# A minibinder against an EFTu/EF1A C-terminal domain-containing protein

Target, a translation elongation factor EFTu/EF1A C-terminal domain-containing protein from Bacteroidota: MKLAIEKHIKGDELYLYMGGKLIYKRWLKTGESKIFDVMAYDKYTYTSIKDIECKGVDMICLKARIKMRTTSEGGRKTGFSSGYRPNHVFNQEQEGVWIESFIGDITFDDSELIYPGEERIVTVRFLCYSSIERYLNVGREWYIYEANKLIGVGEILEFNK

Starting binder, 85 residues: SDIRALKEEIRWLLEDIEEGGQPASLVINFSEVVKRAKAFGVLSEEQTKYYEAFIRIAEEKPEGYVEELEDKAYEVFDIVKRKLQ

Here is the predicted structure of the unmutated complex.
């Protein structure tokens, strides 16, 4: 039986629970942390590898302008926080129909949410699949999806390899 | 390498599952993982058929299969890790 792990952010504090029990807390502004259950925390960190291993794994980082669809246009009903990982589609046959999608996190100033209808400049990070390389051009537009729902469009402003 | 990218994508999927991501999105993400794992030679034909059969069932009612999806994502994660040695 696996115990569910839950992350909650309340104000400037992050709480991590396993099976409903608090196992870890972090004060986001100071970087201080407290481990309440060493074995559970170690198990969590073993299965949750950091976003990027600095050695041996390259990430593709885009600076992009994204424009989120309004709720009435069929976009999200709520805003999203920095670190959100929707699916990104560079080439689609029609809305909701594509051959390949890429998961990439969207990061920006943590003090705010991005709401439906907003346009923002953000960083998007992709894993370096070889198949993404053909889409990397300044000015390239792409589609942002949550499940099969089109929630926004991005435009590449800058990228690194 | 593509296989190292796949390992990290499965880790991201597992994090999303643990954070309570939308079930329909999780199933789609796992489907992409299986497709890539097949394409990269990480999964055998028999393994691929096994995971694809699960995906077809989970697509019908994603909310009912998140726990099983997590188990299967861990299985594929382990397979991918072994390929990287």
């Amino acid at each position: 039986m696996k115990l569910a792990i839950e992350k909650h952010i309340k104000g400037d504090e992050l709480y991590l629970y396993m099976g409903g029990k608090l196992i870890y807390k972090r004060w986001l502004k100071t970087g201080e942390s407290k481990i309440f259950d060493v074995m559970a925390y170690d198990k969590y960190t073993y299965t949750s590898i950091k976003d990027i291993e600095c050695k041996g794994v390259d990430m593709i980082c885009l600076k992009a302008r994204i424009k989120m669809r309004t709720t009435s246009e069929g976009g999200r009903k709520t805003g999203f926080s920095s670190g959100y990982r929707p699916n990104h589609v560079f080439n689609q046959e029609q809305e909701g129909v594509w051959i390949e999608s890429f998961i990439g996190d969207i990061t920006f100033d943590d003090s705010e949410l991005i709401y439906p209808g907003e346009e923002r400049i953000v960083t998007v990070r992709f894993l370096c699949y070889s198949s993404i390389e053909r889409y990397l051009n300044v000015g390239r537009e792409w589609y942002i999806y949550e499940a099969n729902k089109l929630i926004g469009v991005g435009e590449i402003l800058e990228f690194n390899k | 390498s593509d296989i190292r990218a796949l390992k990290e994508e499965i880790r991201w999927l597992l994090e999303d599952i643990e954070e309570g991501g939308q079930p329909a999105s999780l199933v789609i993400n796992f489907s992409e993982v299986v497709k890539r794992a097949k394409a990269f030679g990480v999964l055998s034909e028999e393994q691929t058929k096994y995971y694809e059969a699960f995906i077809r069932i989970a697509e019908e009612k994603p909310e009912g299969y998140v726990e099983e999806l997590e188990d299967k994502a861990y299985e594929v994660f382990d397979i991918v890790k072994r390929k990287l040695q």

The site spanned several target strands and loops. Binder helix 1 lay across the target's Met59, Arg85, Ile103, Leu127 and Tyr129, with its start near Ser130. Helix 2 met target Asn87, Ala147, Tyr129 and the loop from Ile99 to Ser101, while the binder's connecting loop reached target Glu146.

All structures and changes in binding described here were computed, not measured. Each design was built on, and compared with, the best one so far, called the baseline.

## 1. p.Glu9Trp

With p.Glu9Trp, the binder was predicted to hold the target far less strongly. Glu9, in helix 1, had rested against target Ile103, Leu127 and Tyr129 and hydrogen-bonded to the tyrosine. Tryptophan met only Phe102 and Ile103, and the binder shifted. The bulky indole probably could not fill the same space or replace the carboxylate's hydrogen bond.

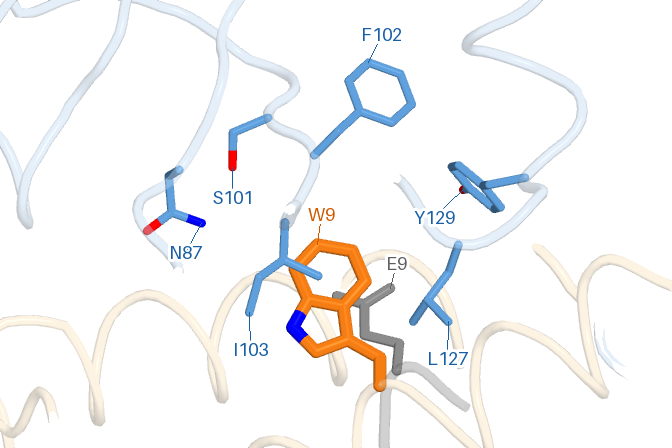
The p.Glu9Trp substitution near target Phe102, Ile103, Leu127 and Tyr129, with the old side chain gray, the new one orange and target residues blue. Throughout, dashed lines are the polar contacts of just the one model drawn; the text follows the consensus of the predictions, so the two can differ.

## 2. p.Arg36Met

The substitution p.Arg36Met likely made a much looser binder than the baseline. From helix 2, Arg36 had formed a salt bridge with target Glu100, hydrogen-bonded to the Ser101 backbone and leaned on Tyr129. Methionine has neither a charge nor a side-chain donor, which may explain the result, although the variant could not be placed reliably on the target.

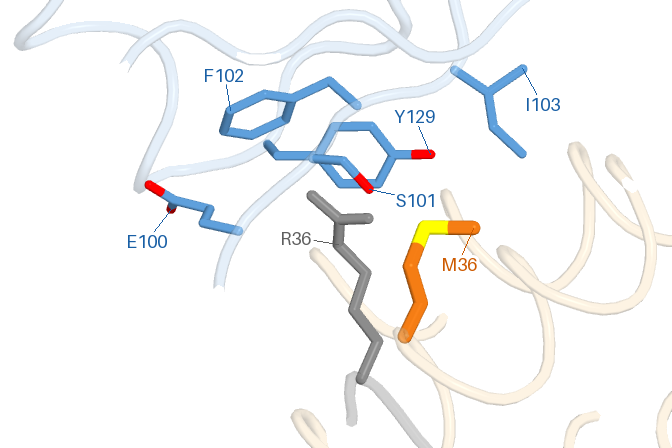
The p.Arg36Met substitution beside target Glu100, Ser101 and Tyr129.

## 3. p.Glu15Ala

With p.Glu15Ala, the binder was likely on par with the baseline, which stayed in place. Glu15, in helix 1, gave up a salt bridge to target Arg85, and alanine only grazed Tyr46, Thr47 and Arg85. The bridge seemed dispensable, perhaps because the binder's Asp16 also paired with that arginine.

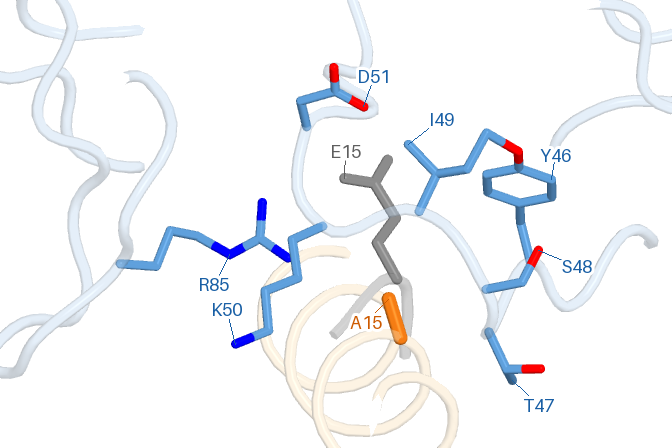
The p.Glu15Ala substitution with target Tyr46, Thr47 and Arg85.

## 4. p.Asp2Glu

In silico, p.Asp2Glu left affinity about the same, and it was not kept. At the start of helix 1, both acids hydrogen-bonded to the side chain and backbone of target Ser130. The binder moved, apparently accommodating the extra methylene without benefit.

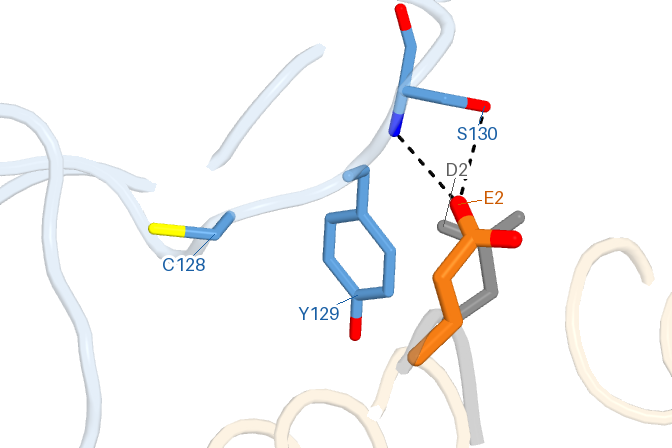
The p.Asp2Glu substitution near target Tyr129 and Ser130.

## 5. p.Asn29Thr

The substitution p.Asn29Thr appeared beneficial to predicted binding and entered the baseline. This helix 2 residue hydrogen-bonded to target Asn87 both before and after, so the contacts did not explain the gain. Threonine's compact, branched side chain may have presented its polar group with less freedom to move.

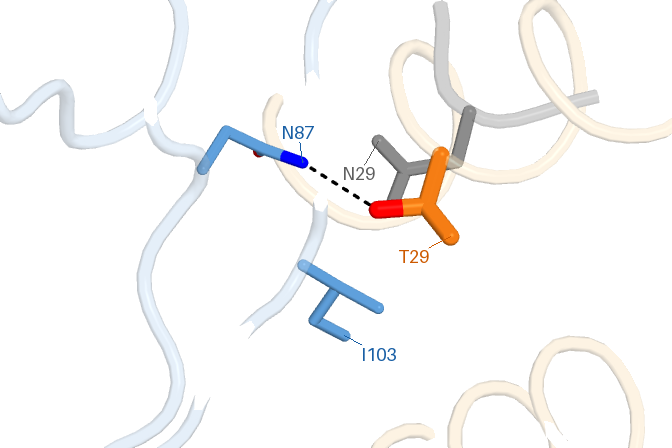
The p.Asn29Thr substitution with target Asn87 and Ile103.

## 6. p.Gln22Asn

Against the baseline, p.Gln22Asn was predicted to be stronger, and it was carried forward alongside Thr29. Gln22, in the binder's loop, had pressed against target Glu146, whereas the shorter asparagine only brushed Glu146 and Ala147. Elsewhere, binder Trp12 gained a backbone hydrogen bond to target Arg85. A smaller loop residue may have let helix 1 settle more favorably.

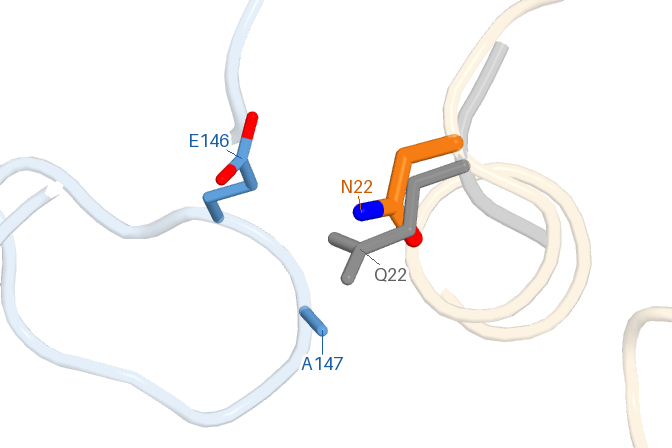
The p.Gln22Asn substitution beside target Glu146 and Ala147.

## 7. p.Asn22Arg

Once edited by p.Asn22Arg, the binder was expected to bind less strongly. Where asparagine had made light contact, arginine lay against target Glu146 and formed a salt bridge with it, but also approached the like-charged Arg76. The binder shifted, and its Thr29 lost the hydrogen bond to target Asn87. Repulsion and displacement plausibly outweighed the new ion pair.

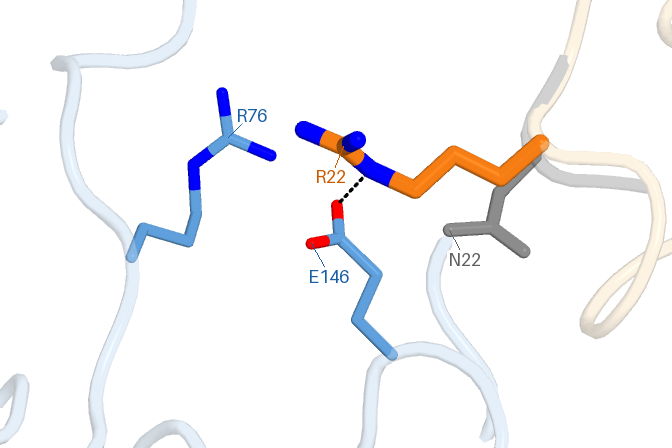
The p.Asn22Arg substitution near target Arg76 and Glu146, with the old binder laid onto the new pose.

## 8. p.Lys35Met

The substitution p.Lys35Met likely loosened the modelled binding. Lys35, in helix 2, had hydrogen-bonded to the backbone of target Ile99, which methionine scarcely reached. Binder Asn22 drew closer to target Glu146, but the backbone hydrogen bonds from binder Ala5 to target Tyr129 and binder Trp12 to target Arg85 disappeared. The lysine's amine may have helped seat the whole binder.

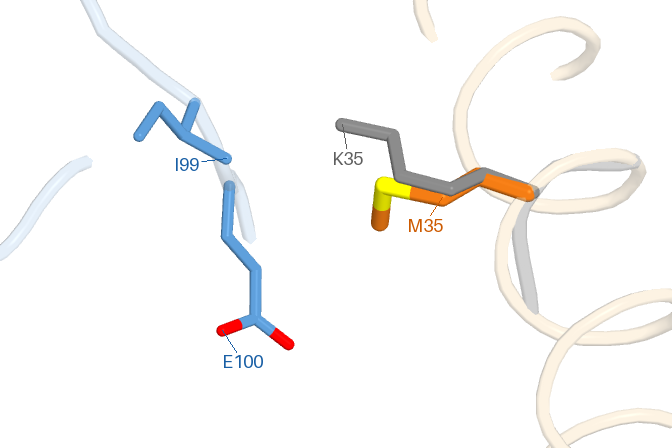
The p.Lys35Met substitution near target Ile99 and Glu100, with the old binder laid onto the new pose.

## 9. p.Glu9Met

With p.Glu9Met, the design was likely a far poorer binder than the baseline. Methionine preserved the contacts with target Ile103, Leu127 and Tyr129, but not the hydrogen bond to the tyrosine. The binder moved, its Leu6 lost a backbone hydrogen bond to Tyr129, and its Asn22 came against target Glu146. Hydrophobic contact alone seemed insufficient at position 9.

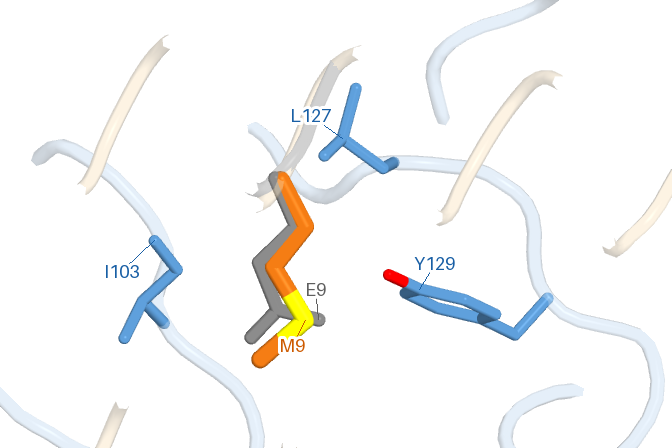
The p.Glu9Met substitution among target Ile103, Leu127 and Tyr129, with the old binder laid onto the new pose.

## 10. p.Thr29His

In silico, p.Thr29His lowered affinity sharply. Histidine lay against target Ile103 and did not make threonine's hydrogen bond to Asn87. Binder Leu6 also lost its backbone bond to target Tyr129, and binder Glu32 its packing against target Glu100. The ring was probably too large for this part of helix 2.

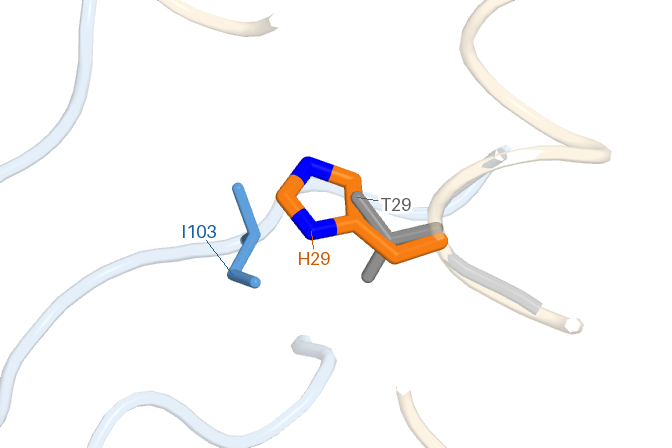
The p.Thr29His substitution beside target Ile103, with the old binder laid onto the new pose.

## 11. p.Thr29Asn

The reversion p.Thr29Asn appeared detrimental to predicted binding. Asparagine retained the hydrogen bond to target Asn87, but binder Glu32, one helical turn away, lost its contact with target Glu100 and its hydrogen bond to the Ser101 backbone. This agreed with design 5 and suggested that threonine's advantage lay partly in how the neighboring turn sat.

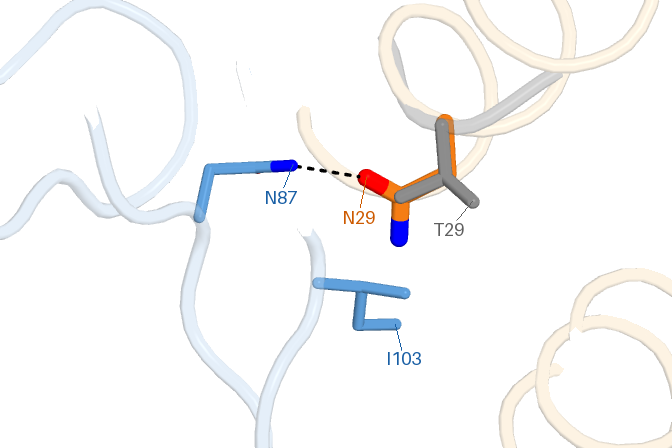
The p.Thr29Asn substitution with target Asn87 and Ile103.

## 12. p.Glu9Asp

Compared with the baseline, p.Glu9Asp was predicted to be much weaker. No dependable arrangement of the complex emerged, so the new contacts were unknown. Aspartate keeps the charge but is one methylene shorter, suggesting that glutamate's reach was needed to lie along target Ile103 and Leu127 while bonding to Tyr129.

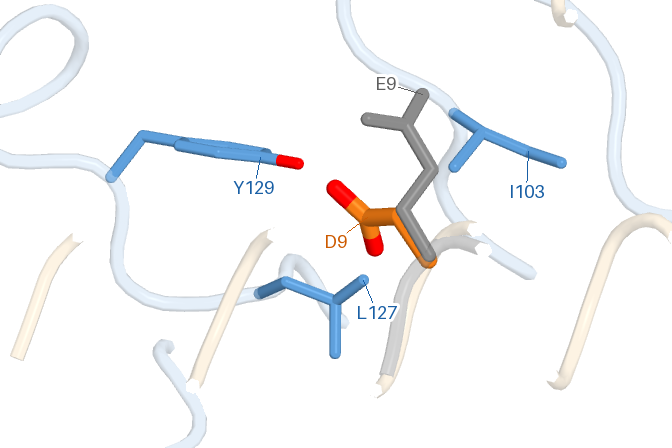
The p.Glu9Asp variant laid onto the earlier design's pose, with target Ile103, Leu127 and Tyr129.

## 13. p.Arg36Gln

Carrying p.Arg36Gln, the binder was expected to bind far less strongly. Glutamine still touched target Tyr129 but lost the Glu100 salt bridge and the Ser101 backbone bond. The binder shifted, shedding hydrogen bonds from its Ala5 backbone to Tyr129 and from its Glu32 to the Ser101 backbone. Together with methionine, this pointed to a need for arginine's charge and reach.

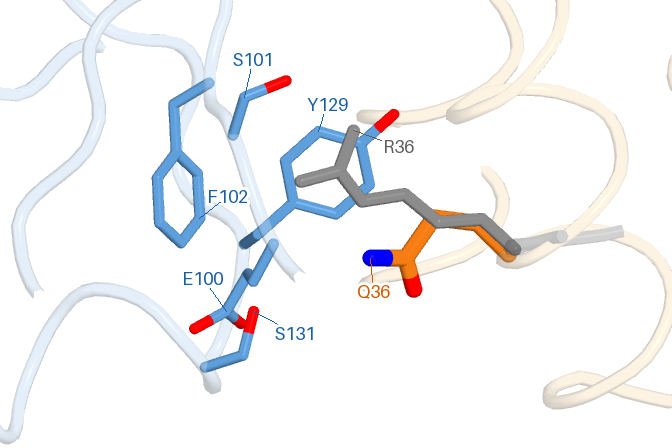
The p.Arg36Gln substitution beside target Glu100, Ser101 and Tyr129.

## 14. p.Ala24Val

The substitution p.Ala24Val likely made a looser binder, according to the prediction. Early in helix 2, alanine had only skimmed target Ala147. Valine made fuller contact, but the binder moved. The added bulk may have nudged the helix from a better position, and valine is also less suited to helices than alanine.

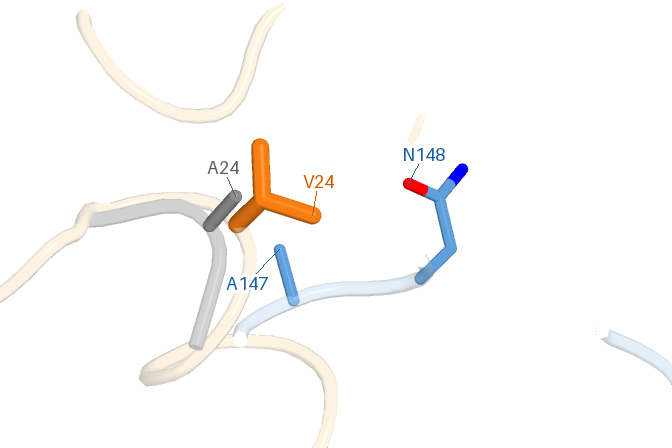
The p.Ala24Val substitution near target Ala147 and Asn148.

## 15. p.Ser25Glu

With p.Ser25Glu, the design was likely a poorer binder than the baseline. Ser25, in helix 2, had hydrogen-bonded to the backbone of target Ala147. Glutamate instead lay against Glu146 and Ala147, bringing two negative charges together, and binder Thr29 lost its bond to target Asn87. Both size and charge probably counted against it.

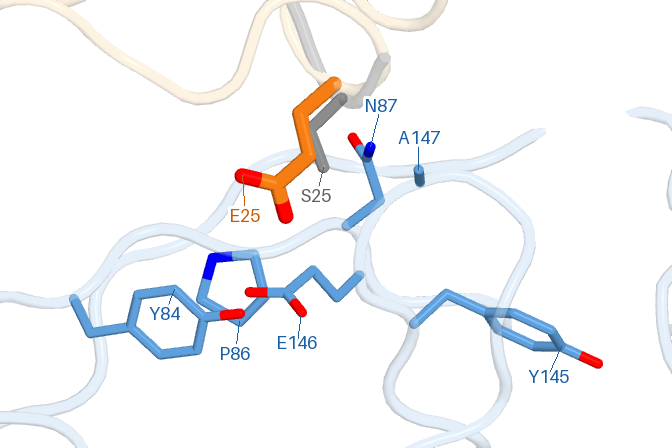
The p.Ser25Glu substitution with target Asn87, Glu146 and Ala147.

## 16. p.Glu9Tyr

In silico, p.Glu9Tyr greatly reduced affinity. The model could not settle on a placement for the binder, so no new contacts could be trusted. Tyrosine can hydrogen-bond, but its rigid, uncharged ring presumably could not reproduce glutamate's fit among target Ile103, Leu127 and Tyr129.

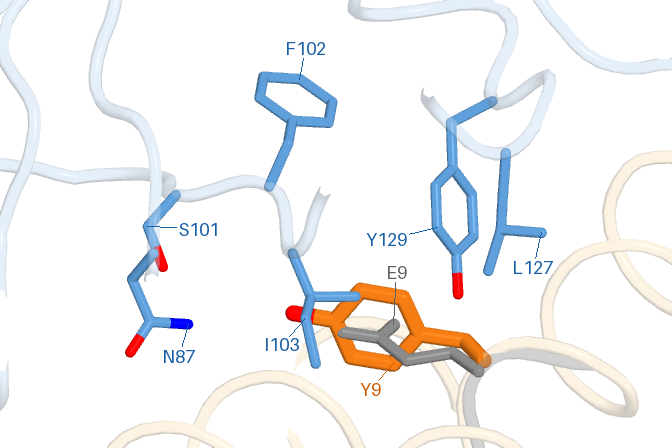
The p.Glu9Tyr variant laid onto the earlier design's pose, with target Ile103, Leu127 and Tyr129.

## 17. p.Glu32Arg

The substitution p.Glu32Arg appeared harmful to computed binding. Glu32, in helix 2, had nestled against target Glu100 and Ser101, bonding to the serine's side chain and backbone. Arginine hydrogen-bonded to Asn87 and Ser101, but the binder shifted, breaking its Thr29 bond to Asn87 and its Arg36 salt bridge to Glu100. The new contact seemingly displaced more useful ones.

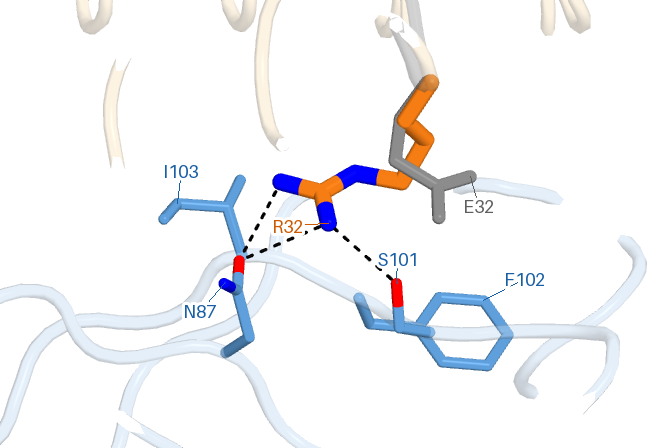
The p.Glu32Arg substitution near target Asn87 and Ser101, with the old binder laid onto the new pose.

## 18. p.Thr29Gln

Relative to the baseline, p.Thr29Gln was predicted to be weaker. Like histidine, glutamine exchanged the hydrogen bond to target Asn87 for contact with Ile103. Binder Ala5 and Leu6 lost their backbone bonds to target Tyr129, and binder Glu32 came away from target Glu100. Polarity alone seemed insufficient without a compact shape.

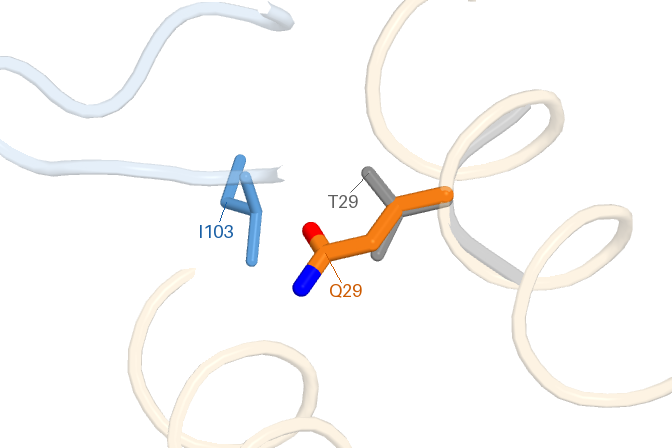
The p.Thr29Gln substitution beside target Ile103, with the old binder laid onto the new pose.

## The final design and what the target wants

The best design was design 6, carrying p.Gln22Asn/p.Asn29Thr. It was predicted to bind better than the starting sequence, and its interface was modelled with confidence.

Final binder: SDIRALKEEIRWLLEDIEEGGNPASLVITFSEVVKRAKAFGVLSEEQTKYYEAFIRIAEEKPEGYVEELEDKAYEVFDIVKRKLQ

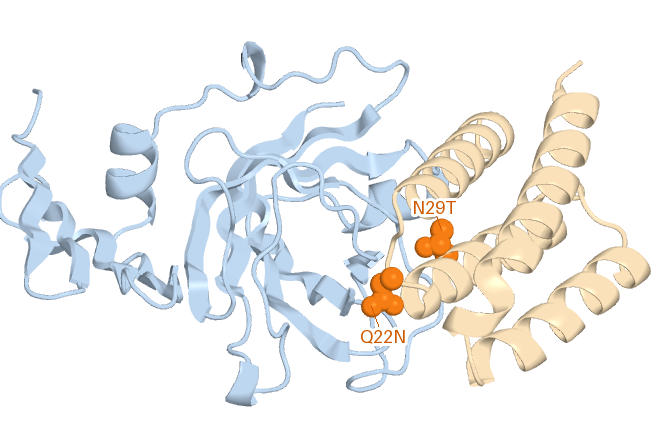
The whole final complex, with the target pale blue, the binder pale orange and the side chains that differ from the start as orange spheres.

Above all, the predictions favored keeping binder Glu9 and Arg36, which both met target Tyr129. Position 9 called for glutamate's combination of length and hydrogen bonding, since aromatic, hydrophobic and shorter acidic replacements all fared far worse. Position 36 called for a long, positive donor toward target Glu100 and Ser101. Binder Glu32 and Lys35 were also preferred along that target loop, though each faced only one alternative.

Compact residues were favored on the binder nearer its loop: threonine at 29 toward target Asn87, serine at 25 and alanine at 24 beside Ala147, and asparagine at 22 near Glu146. Binder position 15 tolerated alanine, and position 2 accepted either acid. Binder Trp12, lying over target Met59, Arg85, Ile103 and Leu127, made broad contact but was never varied.

The predictions argued against added bulk at binder positions 22, 24, 25 and 29, positive charge near target Arg76, and an acid at 25 beside target Glu146. They also disfavored new contacts that came at the expense of the existing hydrogen bonds to target Asn87, Ser101 and Tyr129.